Side-chain changes in an antibody Fv directed at an HPF/RaiA family protein

The binder, an antibody Fv, covers a face of β-strands and an adjoining loop on the HPF/RaiA family ribosome-associated protein from Fulvivirga sp. This surface mixes aromatic and aliphatic side chains with charges of both signs.

Target sequence: MKTIIEFVETARNEELETRVNEEVAKISERYDWITAAFVYFRKDNAAVGNCLCELEIRLPGNPIFIKESADNFNLAITKTIEAVKRQLEKRKEKLYHH

Starting Fv: VH: QVQLQESGAELVRPGASVKLSCKASGYTFTDGYMNWVKQRPGQGLEWIGNIDTDDGTTNYNQKFKDKATLTVDKSSNTAYIQLSSPTSEDSAVYYCTRRDANIQYWGQGTTLTVSA VL: DIQLTQSPALMSASPGEKVTMTCSASSSFPAVYWYQQKPRSSPKPWIYLTDELASGVPARFSGSGSGTSYSLTISSMEAEDAATYYCQQEYRGRLTFGGGTKLELK

This is the structural model for those sequences.
Amino acid sequence: MKTIIEFVETARNEELETRVNEEVAKISERYDWITAAFVYFRKDNAAVGNCLCELEIRLPGNPIFIKESADNFNLAITKTIEAVKRQLEKRKEKLYHH
Amino acid sequence: QVQLQESGAELVRPGASVKLSCKASGYTFTDGYMNWVKQRPGQGLEWIGNIDTDDGTTNYNQKFKDKATLTVDKSSNTAYIQLSSPTSEDSAVYYCTRRDANIQYWGQGTTLTVSA
Amino acid sequence: DIQLTQSPALMSASPGEKVTMTCSASSSFPAVYWYQQKPRSSPKPWIYLTDELASGVPARFSGSGSGTSYSLTISSMEAEDAATYYCQQEYRGRLTFGGGTKLELK
Repeated sequence: MKTIIEFVETARNEELETRVNEEVAKISERYDWITAAFVYFRKDNAAVGNCLCELEIRLPGNPIFIKESADNFNLAITKTIEAVKRQLEKRKEKLYHH
Repeated sequence: QVQLQESGAELVRPGASVKLSCKASGYTFTDGYMNWVKQRPGQGLEWIGNIDTDDGTTNYNQKFKDKATLTVDKSSNTAYIQLSSPTSEDSAVYYCTRRDANIQYWGQGTTLTVSA
Repeated sequence: DIQLTQSPALMSASPGEKVTMTCSASSSFPAVYWYQQKPRSSPKPWIYLTDELASGVPARFSGSGSGTSYSLTISSMEAEDAATYYCQQEYRGRLTFGGGTKLELK
């Protein structure tokens, strides 16, 4: 499983990369049919909640897309990982009921 | 085996609406977007749009929004593209294509000829 | 909208030559896909996730790049490699194709 991280028009941060790689690795151990993860870090011009974390998970069927915003990227990662786990559980049920 | 079988070649007059089909097999039809791609003779590939085969939600390339209408029939595992008011500019090969995980599957293409 | 610009649009190479073609993106992306297309055929998946060869693709092909700059390389040109190569990216289900590089046998 390949994880690729992009900092879109914002400064690269190795600590964020390390954290999201670790979180995605845990996810891929549990959901072993995941084939790729793409992570995007963006900052917009909003006064609050301007740190965005997007996560695209490639798996059988449609990819899962999660985008969460927060006041810092670490919190955005936390929210994104929480949301993607919920979507992965739904997809797991669909995969096993065919 | 994933297979995308497209309808046969079409010859139509300008203005005569046409509907092309893509029948899917070898996977759960409702598990993904079906994409449509246009290629004019000697030209590159243009993404027209896609449709979520489960709920019918469509996404269009703005260039094709007033030209193409994407639909699906879940009972026959078939996706459709309808082209409104065809002109000679719509003469092309039309592909249906889907990605499963990291692998892209393509239909064989349908040649549409719009002639006066 | 995202643009993918392929260079050169047309090139030729003799058997045994190293071939490199490029795909430039207007915005940063994590990966691109490459397709080979021969006349009267549908595009064939060639390289996925930037550097992973599709099934049946000869080992002389490789892909590389990141961000806004990607390339496809043939270490030693063979006659069967003459084709048009397209790069492609996907973002939230939407596909974008480059304009293609036509590779001819010299």

Residues are numbered sequentially along each chain, without an antibody numbering scheme. All structures are models, and the effect of each change on binding is computed rather than measured. Each mutant is compared with the parent sequence, meaning the best design up to that point.

Light-chain P30F, in CDR-L1, is predicted to leave binding about the same. The proline lies against target I4, E6, F38 and Y40. Phenylalanine keeps the aromatic partners and exchanges I4 and E6 for V39, while light-chain R92 gains a salt bridge to target E54. The gains and losses may cancel.

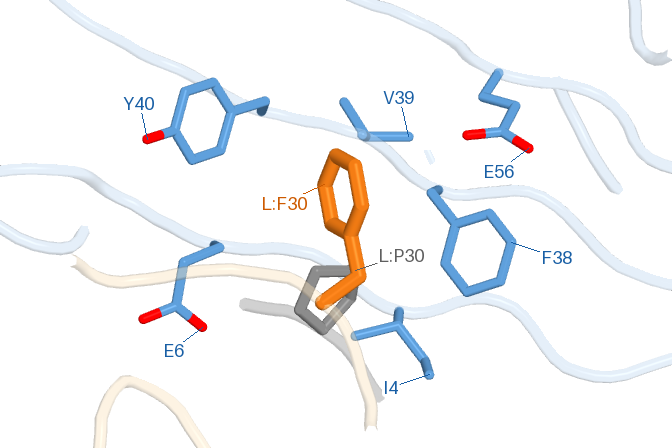
Light-chain P30F is shown with the old side chain in gray, the new one in orange, and target I4, E6, F38, V39, Y40 and E56 in blue. Here and below, any dashes link polar atoms that lie close in one sampled model; only those that persist from model to model count as bonds in the text.

Heavy-chain G32K, in CDR-H1, matches the parent sequence in silico. Glycine only grazes target N62, and lysine does little more at G61 and N62, so the added charge finds no partner.

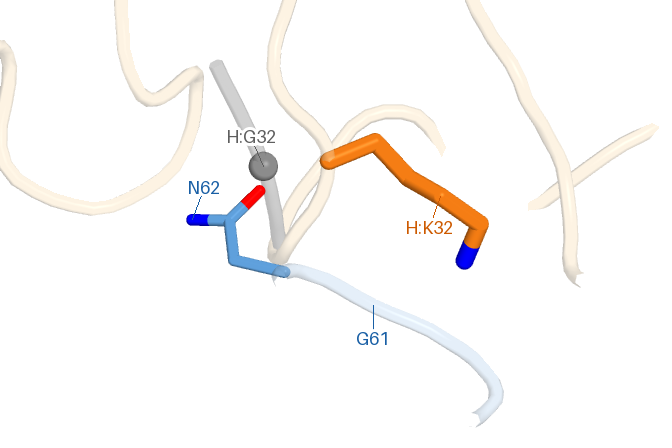
Heavy-chain G32K is shown beside target G61 and N62.

Heavy-chain D100E, in CDR-H3, is predicted to preserve binding. Aspartate forms a hydrogen bond to the backbone of target G61, whereas the longer glutamate merely brushes P60 and G61. That bond appears dispensable, at least while the side chain stays acidic.

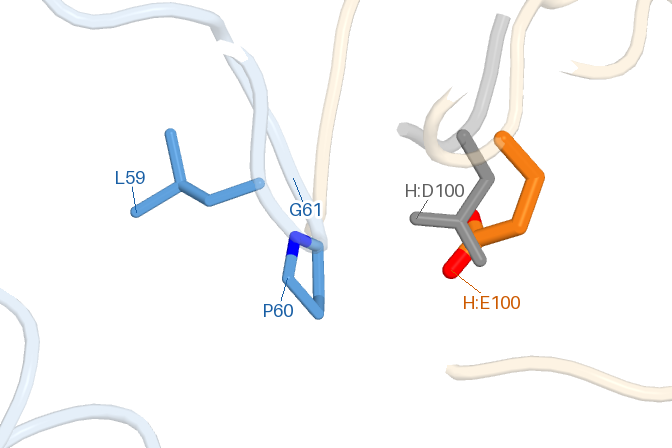
Heavy-chain D100E is shown with target L59, P60 and G61.

Light-chain Y33E, in CDR-L1, is predicted to boost binding greatly. The tyrosine's hydrogen bond to target R58 becomes a salt bridge, and heavy-chain N102 gains a hydrogen bond to the same arginine. A carboxylate probably suits this site because it offsets the positive charge of R58, which also has heavy-chain R99 close by. The change is carried forward in the parent sequence.

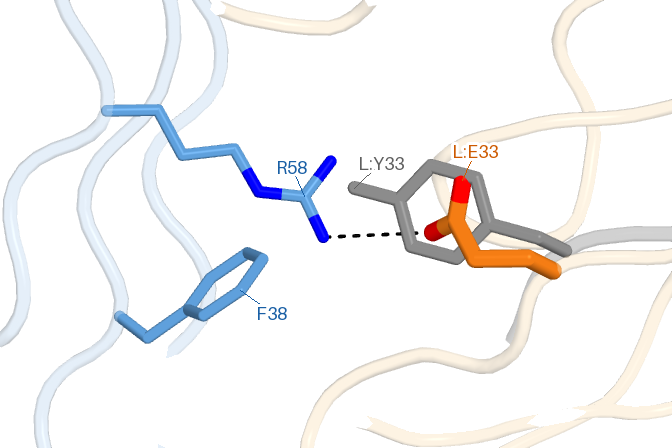
Light-chain Y33E is shown with target F38 and R58.

Light-chain F29Y, in CDR-L1, underperforms in silico. Phenylalanine has only marginal contact with target E6 and Y40. Tyrosine rests more fully against Y40, but packing is lost between light-chain S28 and target E6, and between light-chain E52 and target K2. Accommodating the hydroxyl may shift the light chain unfavorably.

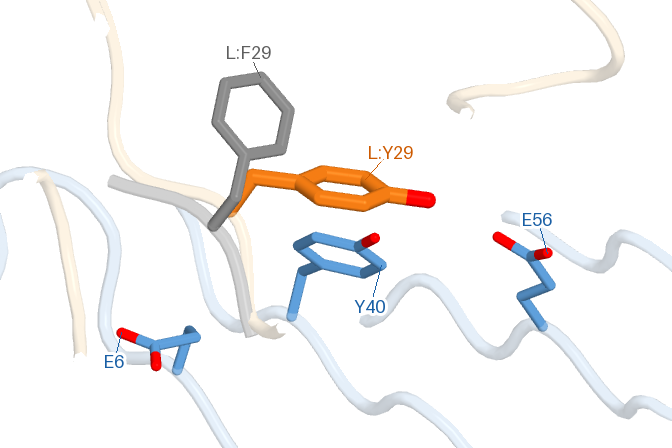
Light-chain F29Y is shown near target E6, Y40 and E56.

Heavy-chain A101I, in CDR-H3, is predicted to diminish binding. Alanine fits against target T35 and L59 and shares a main-chain hydrogen bond with L59. Isoleucine touches T35 and P60 and lacks that bond, and heavy-chain D100 loses its bond to target G61. Despite new contacts elsewhere, the bulky branched side chain seems to disturb the fit between the two loops.

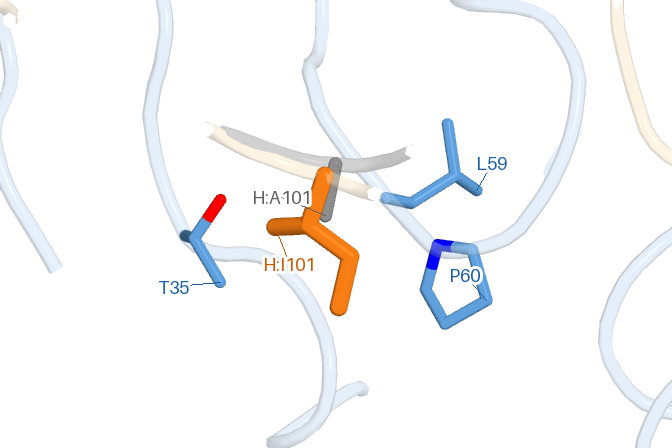
Heavy-chain A101I is shown with target T35, L59 and P60.

Heavy-chain A101P performs on a par with the parent sequence in silico. Proline, which has no amide hydrogen, also gives up the main-chain bond to target L59, yet it stays against both T35 and L59. This suggests that the isoleucine's penalty comes from its size or shape more than from losing that bond.

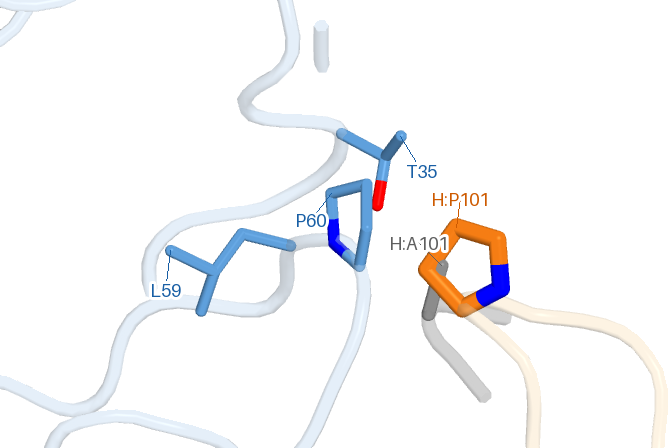
Heavy-chain A101P is shown with target T35, L59 and P60.

Heavy-chain D31N, in CDR-H1, has little effect on predicted binding. The salt bridge to target K94 disappears, and asparagine only skims G61 and N62. The ion pair evidently contributes little, as is common for charges that water can reach.

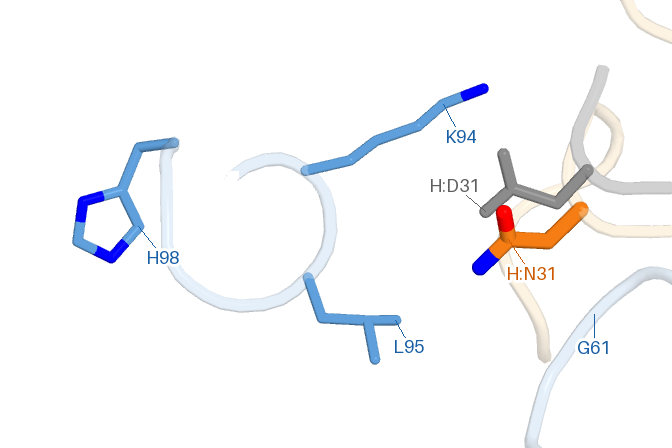
Heavy-chain D31N is shown with target G61, K94, L95 and H98.

Heavy-chain R99Q, in CDR-H3, outperforms the parent sequence in silico. The arginine presses against target R58, putting two positive charges together. Neutral glutamine makes only light contact with R58 and G61, and light-chain E90 now forms a salt bridge with R58. Relief of the repulsion and the new pairing are the likely causes. The change joins light-chain Y33E in the parent sequence.

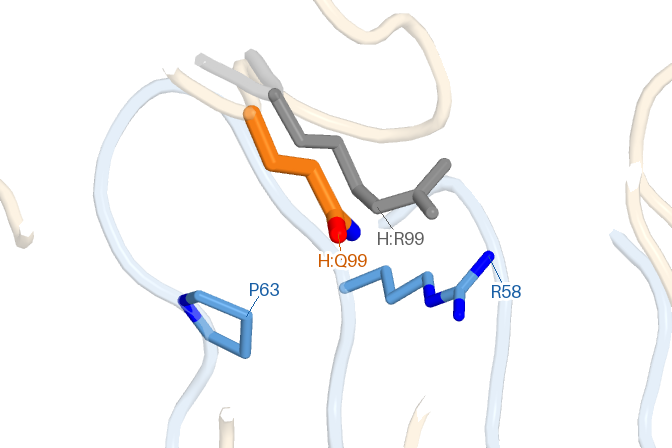
Heavy-chain R99Q is shown beside target R58 and P63.

Light-chain T50V, in CDR-L2, is predicted to leave binding essentially unchanged. Threonine has no persistent contact with the target, and the similarly sized valine scarcely reaches I4, so it probably buries little nonpolar surface.

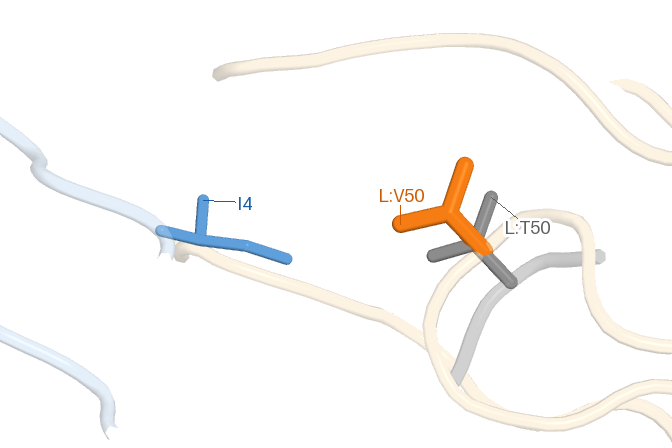
Light-chain T50V is shown near target I4.

Light-chain F29V is neutral in silico. Both side chains have only a glancing contact with target E6. An aromatic ring thus seems unnecessary here, and the earlier tyrosine result more likely reflects its extra size or polarity.

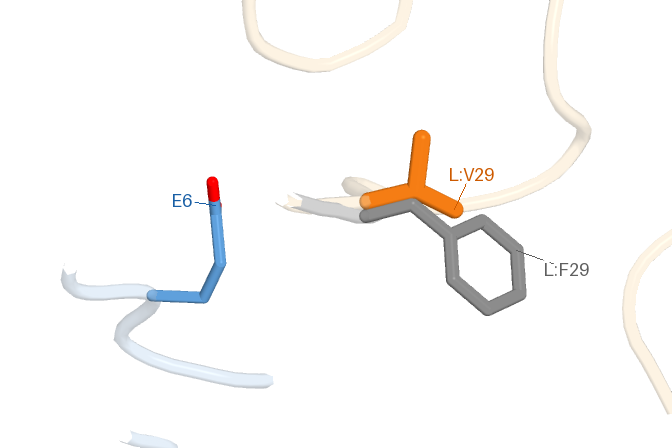
Light-chain F29V is shown near target E6.

Heavy-chain D100V is predicted to diminish binding sharply. Valine loses the hydrogen bond to target G61 and makes no lasting contact in its place. Its heavy-chain neighbors also lose hydrogen bonds: A101 to target L59, and N102 to target T35 and R58. Since glutamate is tolerated without the G61 bond, the likelier cause is that a nonpolar, β-branched residue unsettles CDR-H3 as a whole.

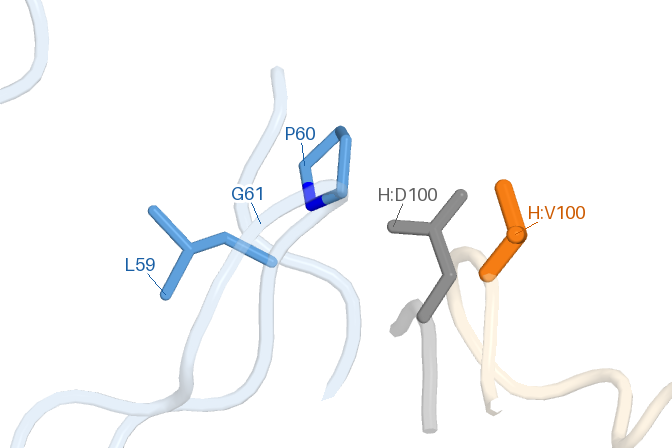
Heavy-chain D100V is shown with target L59, P60 and G61.

Heavy-chain Y33L, in CDR-H1, is predicted to preserve binding. Leucine gives up the ring's packing against target N62 but keeps the hydrogen bond from its own backbone to that residue. The ring itself appears to add little.

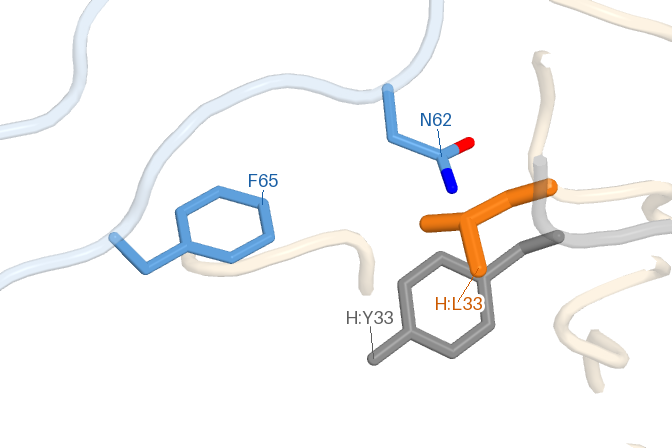
Heavy-chain Y33L is shown with target N62 and F65.

Light-chain P30A is predicted to boost binding. Alanine no longer reaches target E6, but it retains the contacts with I4, F38 and Y40, and its backbone gains a hydrogen bond to Y40. Replacing proline frees an amide hydrogen, which may account for this bond. Phenylalanine showed no such bond in the starting background, so small size probably matters too. The change is carried forward.

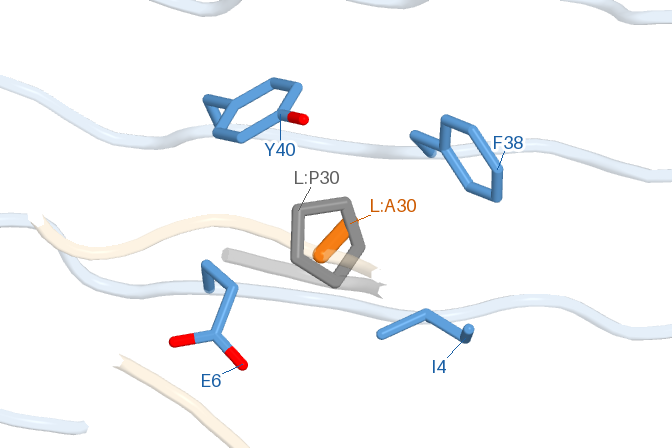
Light-chain P30A is shown with target I4, E6, F38 and Y40.

Heavy-chain D31G performs about as well as the parent sequence in silico. In this background the aspartate only brushes target G61 and N62. Glycine makes a main-chain hydrogen bond with N62, and heavy-chain D52 also bonds to that residue, but heavy-chain N102 loses its bonds to target T35 and R58. The exchange appears roughly even.

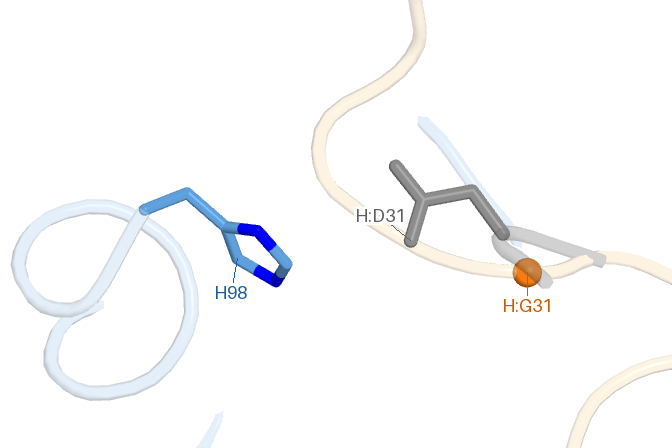
Heavy-chain D31G is shown with target H98.

Light-chain G93A, in CDR-L3, leaves predicted binding about where it was. Glycine has no stable contact, whereas the added methyl group meets target F65. Heavy-chain D52 gains a hydrogen bond to target N62 and heavy-chain N102 loses one to target T35, with no evident net benefit.

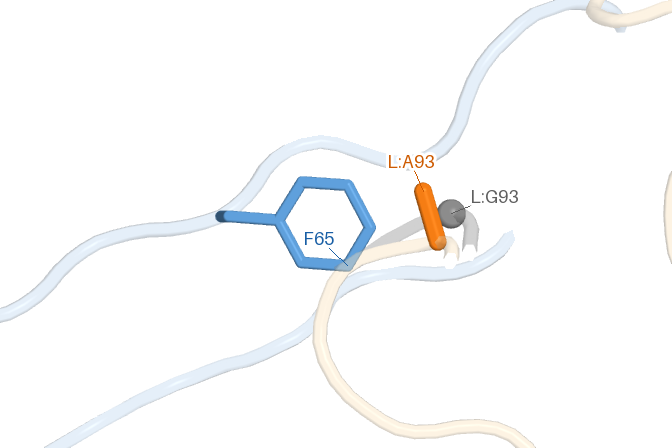
Light-chain G93A is shown beside target F65.

Light-chain S28L, in CDR-L1, underperforms in silico. Serine forms a hydrogen bond to target E6 and touches V8, while leucine keeps only the V8 contact. The cost probably comes from replacing a hydroxyl with hydrocarbon next to a carboxylate.

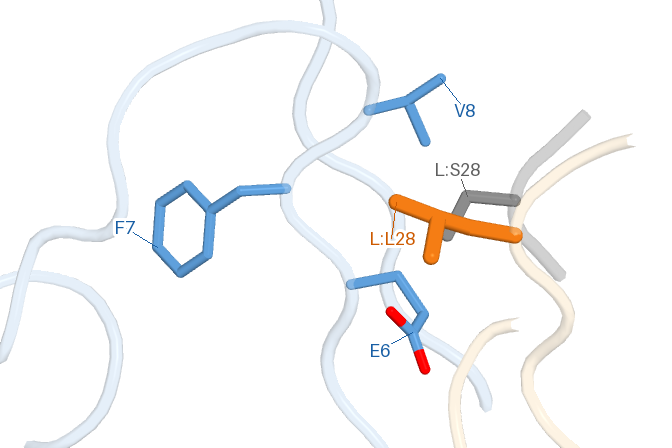
Light-chain S28L is shown with target E6, F7 and V8.

Light-chain A30Y is predicted to diminish binding greatly. Tyrosine still contacts target I4, F38 and Y40 and adds a hydrogen bond to E56, but the backbone bond to Y40 is lost. Light-chain A31 and E52 also lose their packing against target F38 and K2, respectively. Although other contacts form, the large ring probably prevents the close seating that alanine allows. Phenylalanine's neutral result fits this reading, since it was compared with proline, which already lacked the backbone bond.

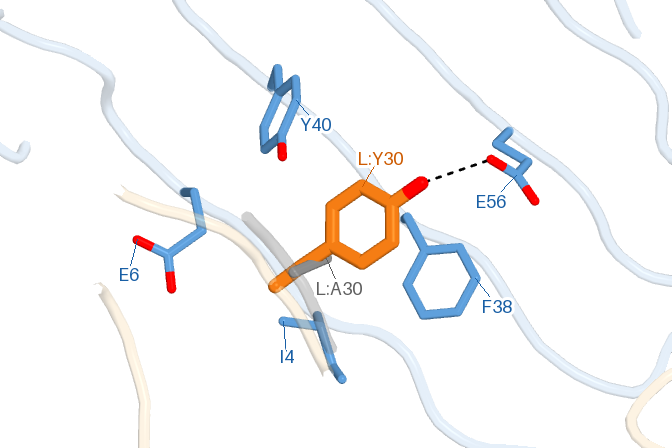
Light-chain A30Y is shown with target I4, E6, F38, Y40 and E56.

The best design overall combines light-chain P30A and Y33E with heavy-chain R99Q. It far outperforms the starting Fv in silico, and its interface is modelled with confidence.

Final Fv: VH: QVQLQESGAELVRPGASVKLSCKASGYTFTDGYMNWVKQRPGQGLEWIGNIDTDDGTTNYNQKFKDKATLTVDKSSNTAYIQLSSPTSEDSAVYYCTRQDANIQYWGQGTTLTVSA VL: DIQLTQSPALMSASPGEKVTMTCSASSSFAAVEWYQQKPRSSPKPWIYLTDELASGVPARFSGSGSGTSYSLTISSMEAEDAATYYCQQEYRGRLTFGGGTKLELK

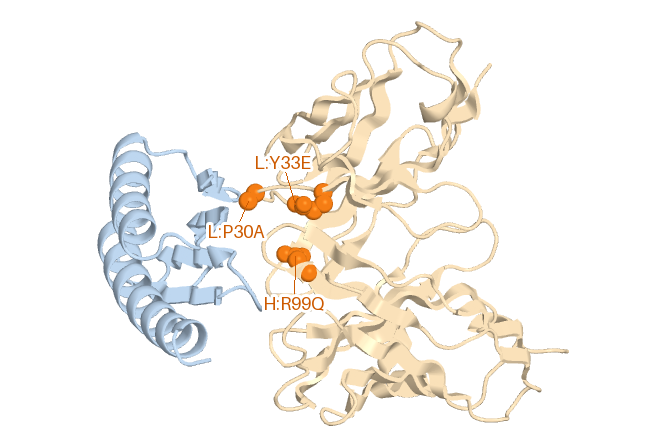
The final complex is shown with the target in pale blue, the binder in pale orange, and the side chains that differ from the start as orange spheres.

The predictions favor, above all, an acidic and polar setting for target R58. Light-chain E33 and E90 supply salt bridges, heavy-chain N102 adds a hydrogen bond, and neutral glutamine at heavy-chain position 99 avoids a competing positive charge. Over target I4, F38 and Y40, they favor a small residue at light-chain position 30 with a backbone free to bond, and a small polar residue at light-chain position 28 to engage target E6. Near target T35 and the L59–G61 loop, they favor an acidic residue at heavy-chain position 100 and a compact one at 101.

The rest of the modelled interface includes light-chain L49, D51 and E52 around target K2, and light-chain Y91 and R92 against target F65, though no mutant tests these positions. Heavy-chain positions 31 to 33 and light-chain positions 50 and 93 tolerate the changes tried without gaining from them. The predictions disfavor a positive charge beside target R58, tyrosine at light-chain position 29 or 30, and branched nonpolar side chains at light-chain position 28 or heavy-chain positions 100 and 101.